The target is the flagellar secretion chaperone FliS from Pseudomonadota.

Target sequence: MTGYQSYQGNQIEGAGPLGLILLTYDALYKSLGRAKLSIENSDYYSEAEHTGRALEAVIELTTSLNMDAGGEVARNLANLYSYMTTRLTENMCQQSTDGIDEVMQLVATLREGWESLNQNQQKKSVSQPSQPRSHSQLQTASLAYAA

Starting minibinder sequence: SEIERLREKIAEKAEEIAELLSELMDIYMRESDDDDDDDAEEEAEEVQRRMNRAMEELKELKRELAEQL

Co-folded model of the target and the binder:
């Protein structure tokens, strides 16, 4: 039942650039969840440890950006990642899950966008008609993490 | 009180971490040529080391606070 969106078998499965980004988003989301659970247990040492792991994931996402190829989209992503680091750092003083919840929502929203882009790139091999404005934005977004 | 003192130190360290993270993000968002990339990477590594140390100090302060609670 679960996992039907994953590909069957290992015939065409591979970790392309978007696949690696999605894995990093998943690791980020998990670290935030663990930090949240730590706060709920009043374990603020563990909360700081898991928040630190989340910050490392955000830094990795930022350093992986191709600012030249990705243009404005890459810069907008970098600004959003910078906001995440600021919000998470502020939250470490607050004994509250508010900052973590906010960043988790942003991460989930962004991950959904990357997953949709990943699926569209796979459909590109079936010669789908171009969508003028959406196609240009999707192409630019895919370049944000081009090698 | 000791609790208030520790909370103040935690806030100061978190602000230091935020400043270092902001500096690190600025370094990574710069557009640069090849030679500038090498200098920026070295600068980023120095900031990263300071940030990692500040994070370890923050965790230690939180452990000390837990002992007071």
């Amino acid at each position: 039942m679960t996992g039907y969106q994953s590909y069957q078998g290992n015939q065409i499965e591979g970790a392309g650039p978007l696949g690696l980004i999605l894995l990093t988003y998943d690791a980020l989301y998990k670290s935030l969840g663990r930090a949240k659970l730590s706060i709920e247990n009043s374990d603020y040492y563990s909360e700081a440890e898991h928040t630190g792991r989340a910050l490392e994931a955000v830094i990795e996402l930022t350093t992986s950006l191709n600012m030249d190829a990705g243009g404005e989209v890459a810069r907008n992503l970098a600004n959003l990642y910078s906001y995440m680091t600021t919000r998470l750092t502020e939250n470490m003083c607050q004994q509250s899950t508010d900052g973590i919840d906010e960043v988790m929502q942003l991460v989930a929203t962004l991950r959904e966008g990357w997953e949709s882009l990943n699926q569209n790139q796979q459909k590109k091999s079936v010669s789908q008609p171009s969508q003028p404005r959406s196609h240009s934005q999707l192409q630019t977004a895919s370049l944000a993490y081009a090698a | 009180s000791e609790i208030e003192r520790l909370r103040e130190k935690i806030a100061e360290k978190a602000e230091e971490i935020a400043e270092l993270l902001s500096e690190l993000m600025d370094i990574y968002m710069r557009e640069s040529d090849d030679d500038d990339d090498d200098d920026a990477e070295e600068e980023a590594e120095e900031v990263q080391r300071r940030m990692n140390r500040a994070m370890e100090e923050l965790k230690e302060l939180k452990r000390e606070l837990a002992e007071q609670l």

All structures and outcomes described here are computed predictions, and none comes from an experiment.

## Step 1: L21A

L21, in the binder's first helix, rests against target L55 and I59. Shortening it to alanine is predicted to diminish binding, so the starting design remains the parent. A21 only grazes I59, and binder I17, M25 and M29 lose their contacts with target T89, S82 and A78, respectively. A methyl group is probably too short to fill this space.

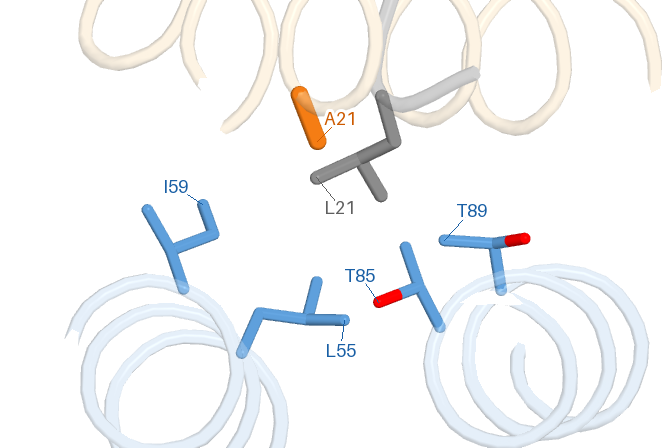
L21A near target L55, I59, T85 and T89, with the old side chain gray, the new one orange and target residues blue, as in all close-ups. The close-ups each come from a single predicted structure, whose polar contacts are dashed; the text counts only contacts that most of the models share.

## Step 2: L58T

L58, in the binder's second helix, lies against target M92. The threonine variant comes out behind in the prediction and is dropped. T58 makes no lasting contact with the target, likely because this shorter, more polar side chain cannot cover the methionine as leucine does.

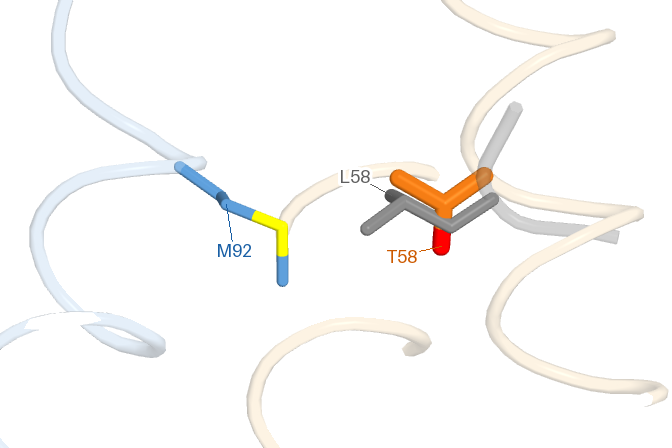
L58T beside target M92.

## Step 3: M55A

Binder M55, one turn earlier in the same helix, also touches target M92. Replacing it with alanine is predicted to diminish binding, and the parent stays. The variant cannot be placed reliably on the target, so its contacts are unknown. Loss of nonpolar surface next to M92 is a plausible cause.

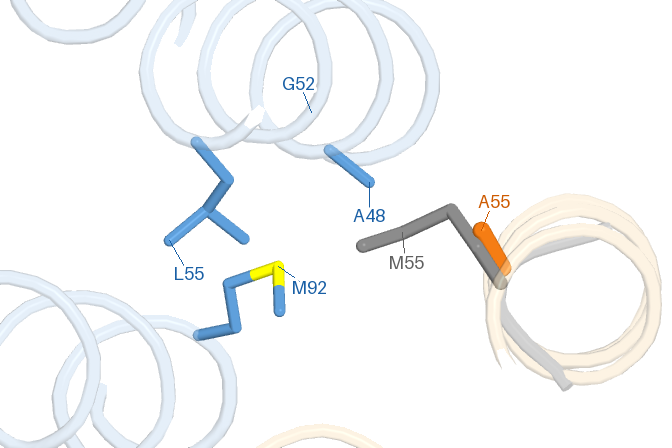
M55A overlaid on the parent's pose, with target A48, G52, L55 and M92.

## Step 4: R63T

Binder R63, late in the second helix, leans on the ring of target Y45. With threonine here, the design comes out far behind in the prediction and is discarded. No dependable bound arrangement emerges. Threonine's β-branched shape may sit poorly at this helical position, but there are no contacts from which to judge.

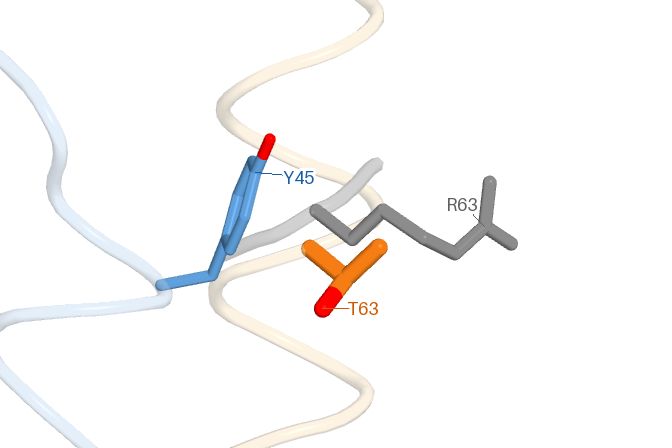
R63T beside target Y45.

## Step 5: Q48M

Q48, in the binder's second helix, only brushes target I59. The mutation to methionine is predicted to boost binding, and this variant becomes the parent. M48 settles against I59, where a flexible, nonpolar side chain presumably suits the isoleucine better than a polar amide does.

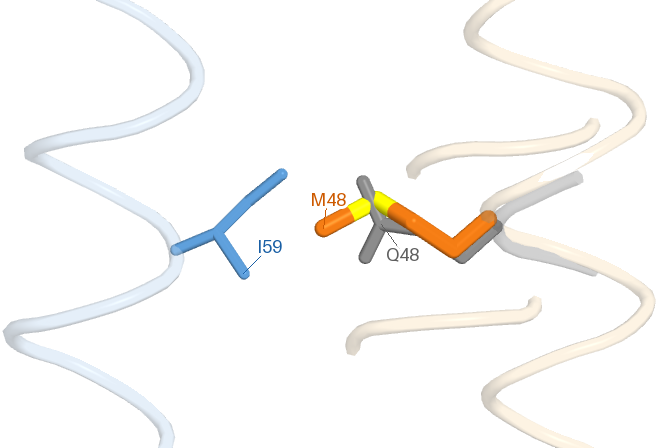
Q48M beside target I59.

## Step 6: M25F and E31L

In the parent, M25 of the binder's first helix contacts target I59, T62 and T85, while binder E31 sits in a loop with no regular partner on the target. Together, M25F and E31L come out far behind in the prediction, and the pair is not kept. The variant's placement is too uncertain to read contacts from, and the loss cannot be assigned to either mutation alone.

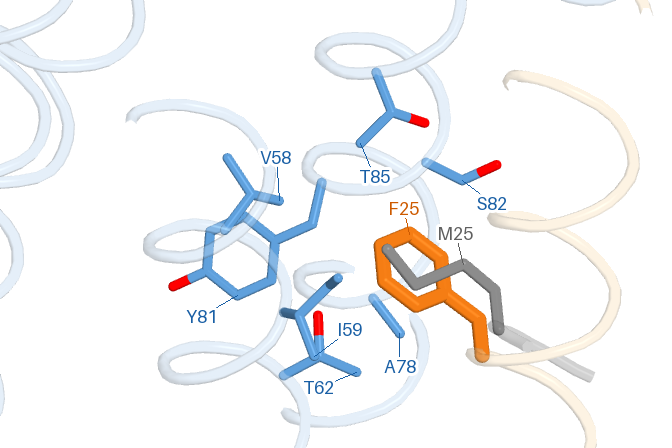
M25F among target V58, I59, T62, A78, Y81, S82 and T85.

## Step 7: A18L and R63G

Binder A18, in the first helix, touches target T89, and binder R63 lies against target Y45. The combination of A18L and R63G is predicted to boost binding greatly, and both mutations pass into the new parent.

L18 spans target T86 and T89, while G63 scarcely meets Y45. Binder I10, A66 and L69 gain contacts with target C93, Y44 and Q95, respectively. Meanwhile, binder L21 leaves target L55, and binder M25 and M48 draw back from target I59. The binder appears to shift, perhaps because leucine fills space over the threonines, because glycine lets the end of the second helix move closer, or both. Neither mutation is tested alone, so the credit belongs to the pair.

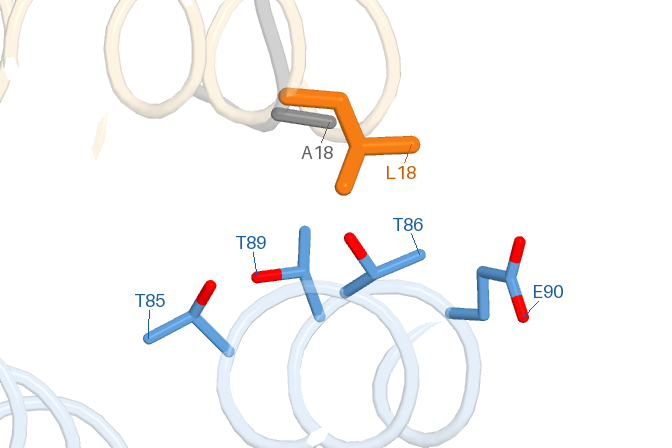
A18L near target T85, T86, T89 and E90.

## Step 8: L21M

Binder L21 now rests on target T85. Methionine in its place comes out behind in the prediction, leaving the parent unchanged. M21 keeps T85 and also reaches target L55, while binder M29 trades target A78 for M67. These contacts do not explain the decline, but they show that touching more of the target need not help.

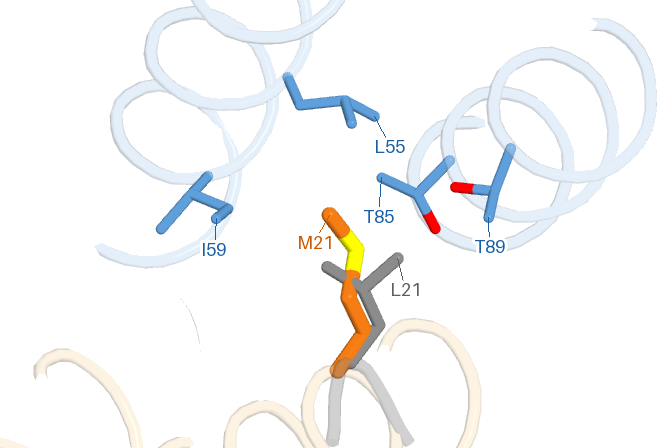
L21M near target L55, I59, T85 and T89.

## Step 9: A66F

A66, near the end of the binder's second helix, sits against target Y44. Enlarging it to phenylalanine is predicted to diminish binding sharply, and the mutation is dropped. F66 touches target S42 as well as Y44, but binder I10, K62 and L69 lose their packing against target C93, M92 and Q95, respectively. The ring may act as a wedge that holds this end of the binder away.

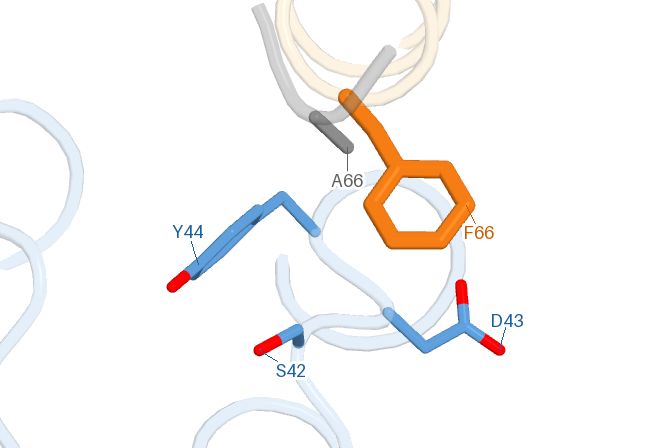
A66F near target S42, D43 and Y44.

## Step 10: M29E and G63R

Binder M29, at the end of the first helix, contacts target A78, and binder G63 is only just within reach of target Y45. A variant carrying M29E and G63R comes out far behind in the prediction and is set aside.

E29 finds no stable partner, whereas R63 returns to Y45. Binder S32 and M48 pick up target M67 and I59, but binder A66 and L69 lose target Y44 and Q95. This partly reverses the shift of step 7, suggesting that arginine changes how the binder sits. A charge facing nonpolar A78 could also be costly, and the two effects cannot be separated.

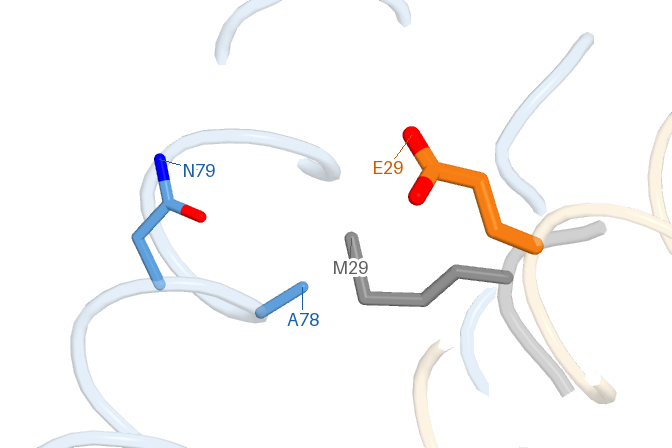
M29E near target A78 and N79.

## Step 11: L58Y and K62L

Binder L58 lies against target M92. One turn along the second helix, binder K62 nestles among target Y44, A48 and M92, forms a salt bridge with E47 and donates a hydrogen bond to the M92 backbone. Introducing L58Y and K62L together is predicted to diminish binding severely, so the parent stands. No trustworthy bound structure results. Leucine cannot make lysine's polar interactions, and tyrosine may crowd M92, but the share of each is unknown.

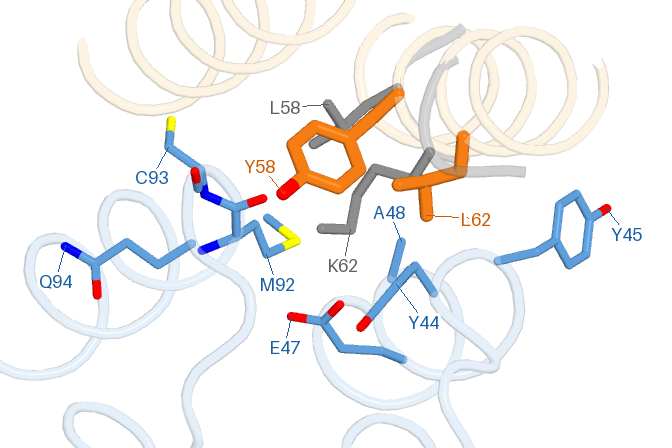
K62L and L58Y overlaid on the parent's pose, with target Y44, Y45, E47, A48, M92, C93 and Q94.

## Step 12: M48I

Since step 7, binder M48 has had only a glancing contact with target I59. The isoleucine variant comes out behind in the prediction and is not retained. I48 has no consistent contact with the target. Both residues are nonpolar, so methionine's greater reach and flexibility probably make the difference.

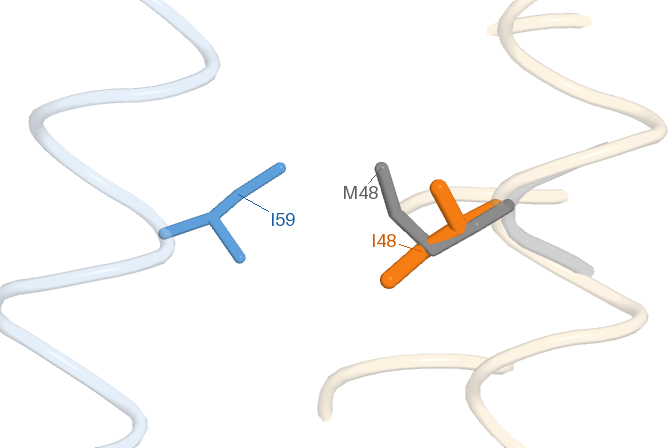
M48I beside target I59.

## Step 13: K62R

Binder K62 combines packing against target Y44, A48 and M92 with the E47 salt bridge and the hydrogen bond to the M92 backbone. Changing it to arginine is predicted to diminish binding by a wide margin, and lysine stays. R62 preserves most of these interactions and adds a hydrogen bond to the backbone of target Q94, but loses A48. The contacts hardly account for so large a drop, though the broad guanidinium group may fit less well than lysine's compact amine.

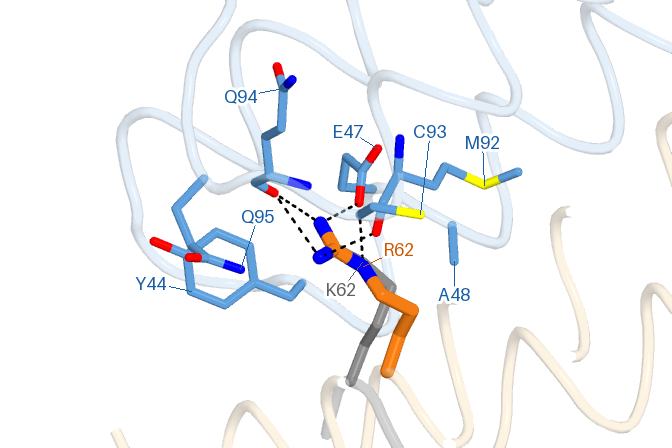
K62R among target Y44, E47, A48, M92, C93, Q94 and Q95.

## Step 14: L18F

Binder L18 covers target T86 and T89. With phenylalanine here, the design comes out far behind in the prediction, and the parent is kept. F18 holds T86 but not T89. Binder L21 regains target L55, while binder I17 loses T89 and binder K62 loses its packing against target M92. The rigid ring seems too bulky for this spot and may displace its neighbors.

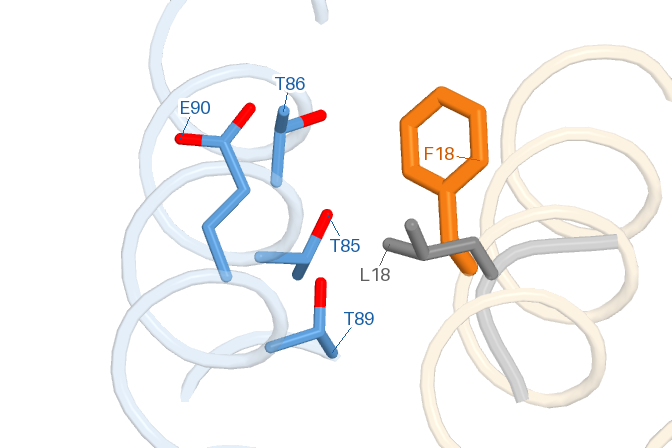
L18F near target T85, T86, T89 and E90.

## Step 15: I17A

I17, in the binder's first helix, also sits against target T89. Trimming it to alanine is predicted to diminish binding substantially, so isoleucine remains. A17 makes only faint contact with T89. Binder L21 and M55 move onto target L55, and binder Y28 onto target I59, while binder I10, L21 and K62 give up packing against target C93, T85 and M92, respectively. The bulk of I17 probably helps set the position of the whole binder.

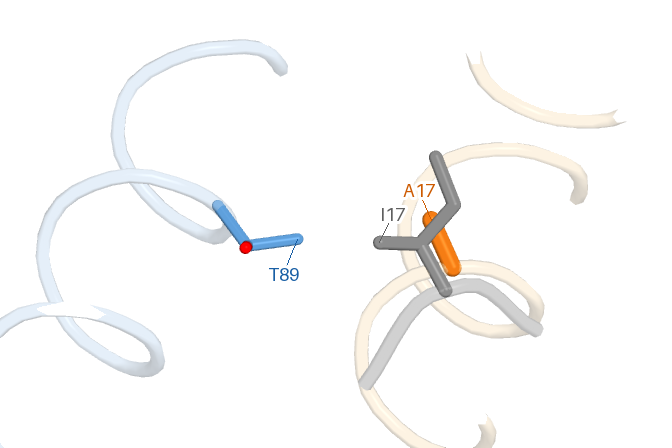
I17A beside target T89.

## Step 16: L21Q

The parent's L21 contacts target T85. Glutamine at this position comes out about level in the prediction and is not adopted. Q21 keeps T85 and forms a hydrogen bond with target T89, and binder M29 gains target M67. The new bond may just offset the cost of partly burying an amide.

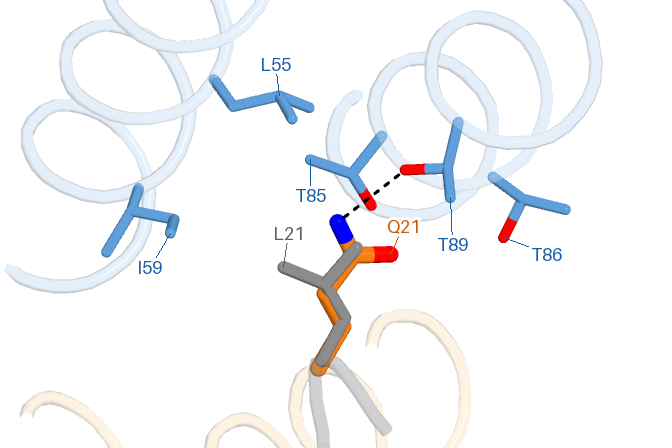
L21Q near target L55, I59, T85, T86 and T89.

## Step 17: M29I

Binder M29 rests on target A78. The mutation to isoleucine leaves predicted binding essentially unchanged, and methionine is retained. I29 touches target T62 as well as A78, while binder D33 comes close to the similarly charged target D68. Repulsion may cancel the extra packing, or either nonpolar residue may simply serve.

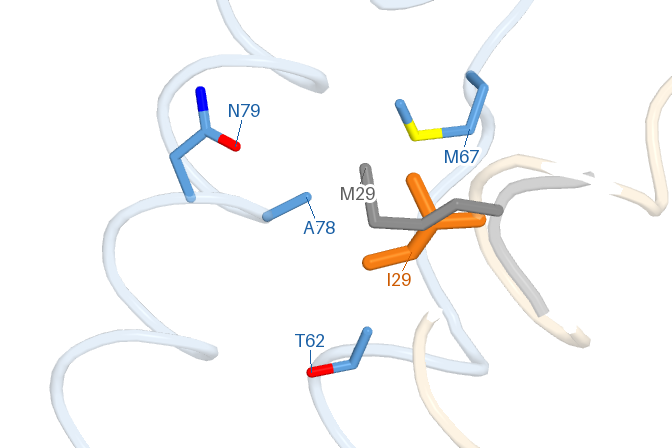
M29I near target T62, M67, A78 and N79.

## Step 18: M25F

In the current parent, binder M25 contacts target T62. Made on its own, M25F comes out ahead in the prediction and is carried forward. F25 lies among target T62, Y81, S82 and T85, and binder M48 again sits against target I59. The ring probably fills this patch more completely than methionine does. Step 6 included the same mutation, but with E31L and before A18L and R63G, so either difference could explain the contrast.

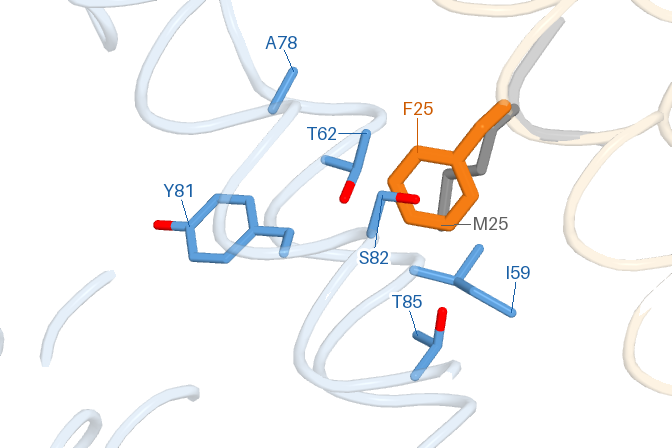
M25F among target I59, T62, A78, Y81, S82 and T85.

## What the target wants from a binder

The best design carries A18L, M25F, Q48M and R63G. It comes out far ahead of the starting design in the prediction, with a confidently modelled interface.

Final sequence: SEIERLREKIAEKAEEILELLSELFDIYMRESDDDDDDDAEEEAEEVMRRMNRAMEELKELKGELAEQL

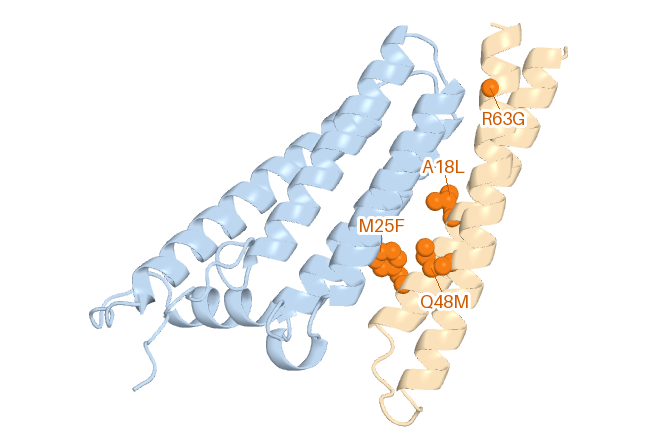
The final complex, with the target pale blue, the binder pale orange and the side chains that differ from the start shown as orange spheres.

Along the binder's first helix, the predictions favor nonpolar side chains of well-matched size: I17 and L18 over target T89 and T86, and F25 among target T62, Y81, S82 and T85. Position 21, facing target T85, takes leucine or glutamine, and position 29, facing target A78, takes methionine or isoleucine. Binder R7, I10, L24, Y28, K59 and L69 also touch the target but are never varied.

On the second helix, the predictions favor a long, flexible M48 toward target I59, and M55 and L58 against target M92. Position 62 calls for lysine, which pairs with target E47 and the M92 backbone and which even arginine does not replace. A small residue suits position 66 beside target Y44. Glycine at 63 is supported only in combination with L18.

The predictions argue against shrinking binder positions 17, 21, 55 or 58, and against phenylalanine at 18 or 66, methionine at 21, isoleucine at 48 and threonine at 63. Added contacts are no guarantee of better predicted binding, especially when they come at the expense of the binder's packing around target M92 and C93.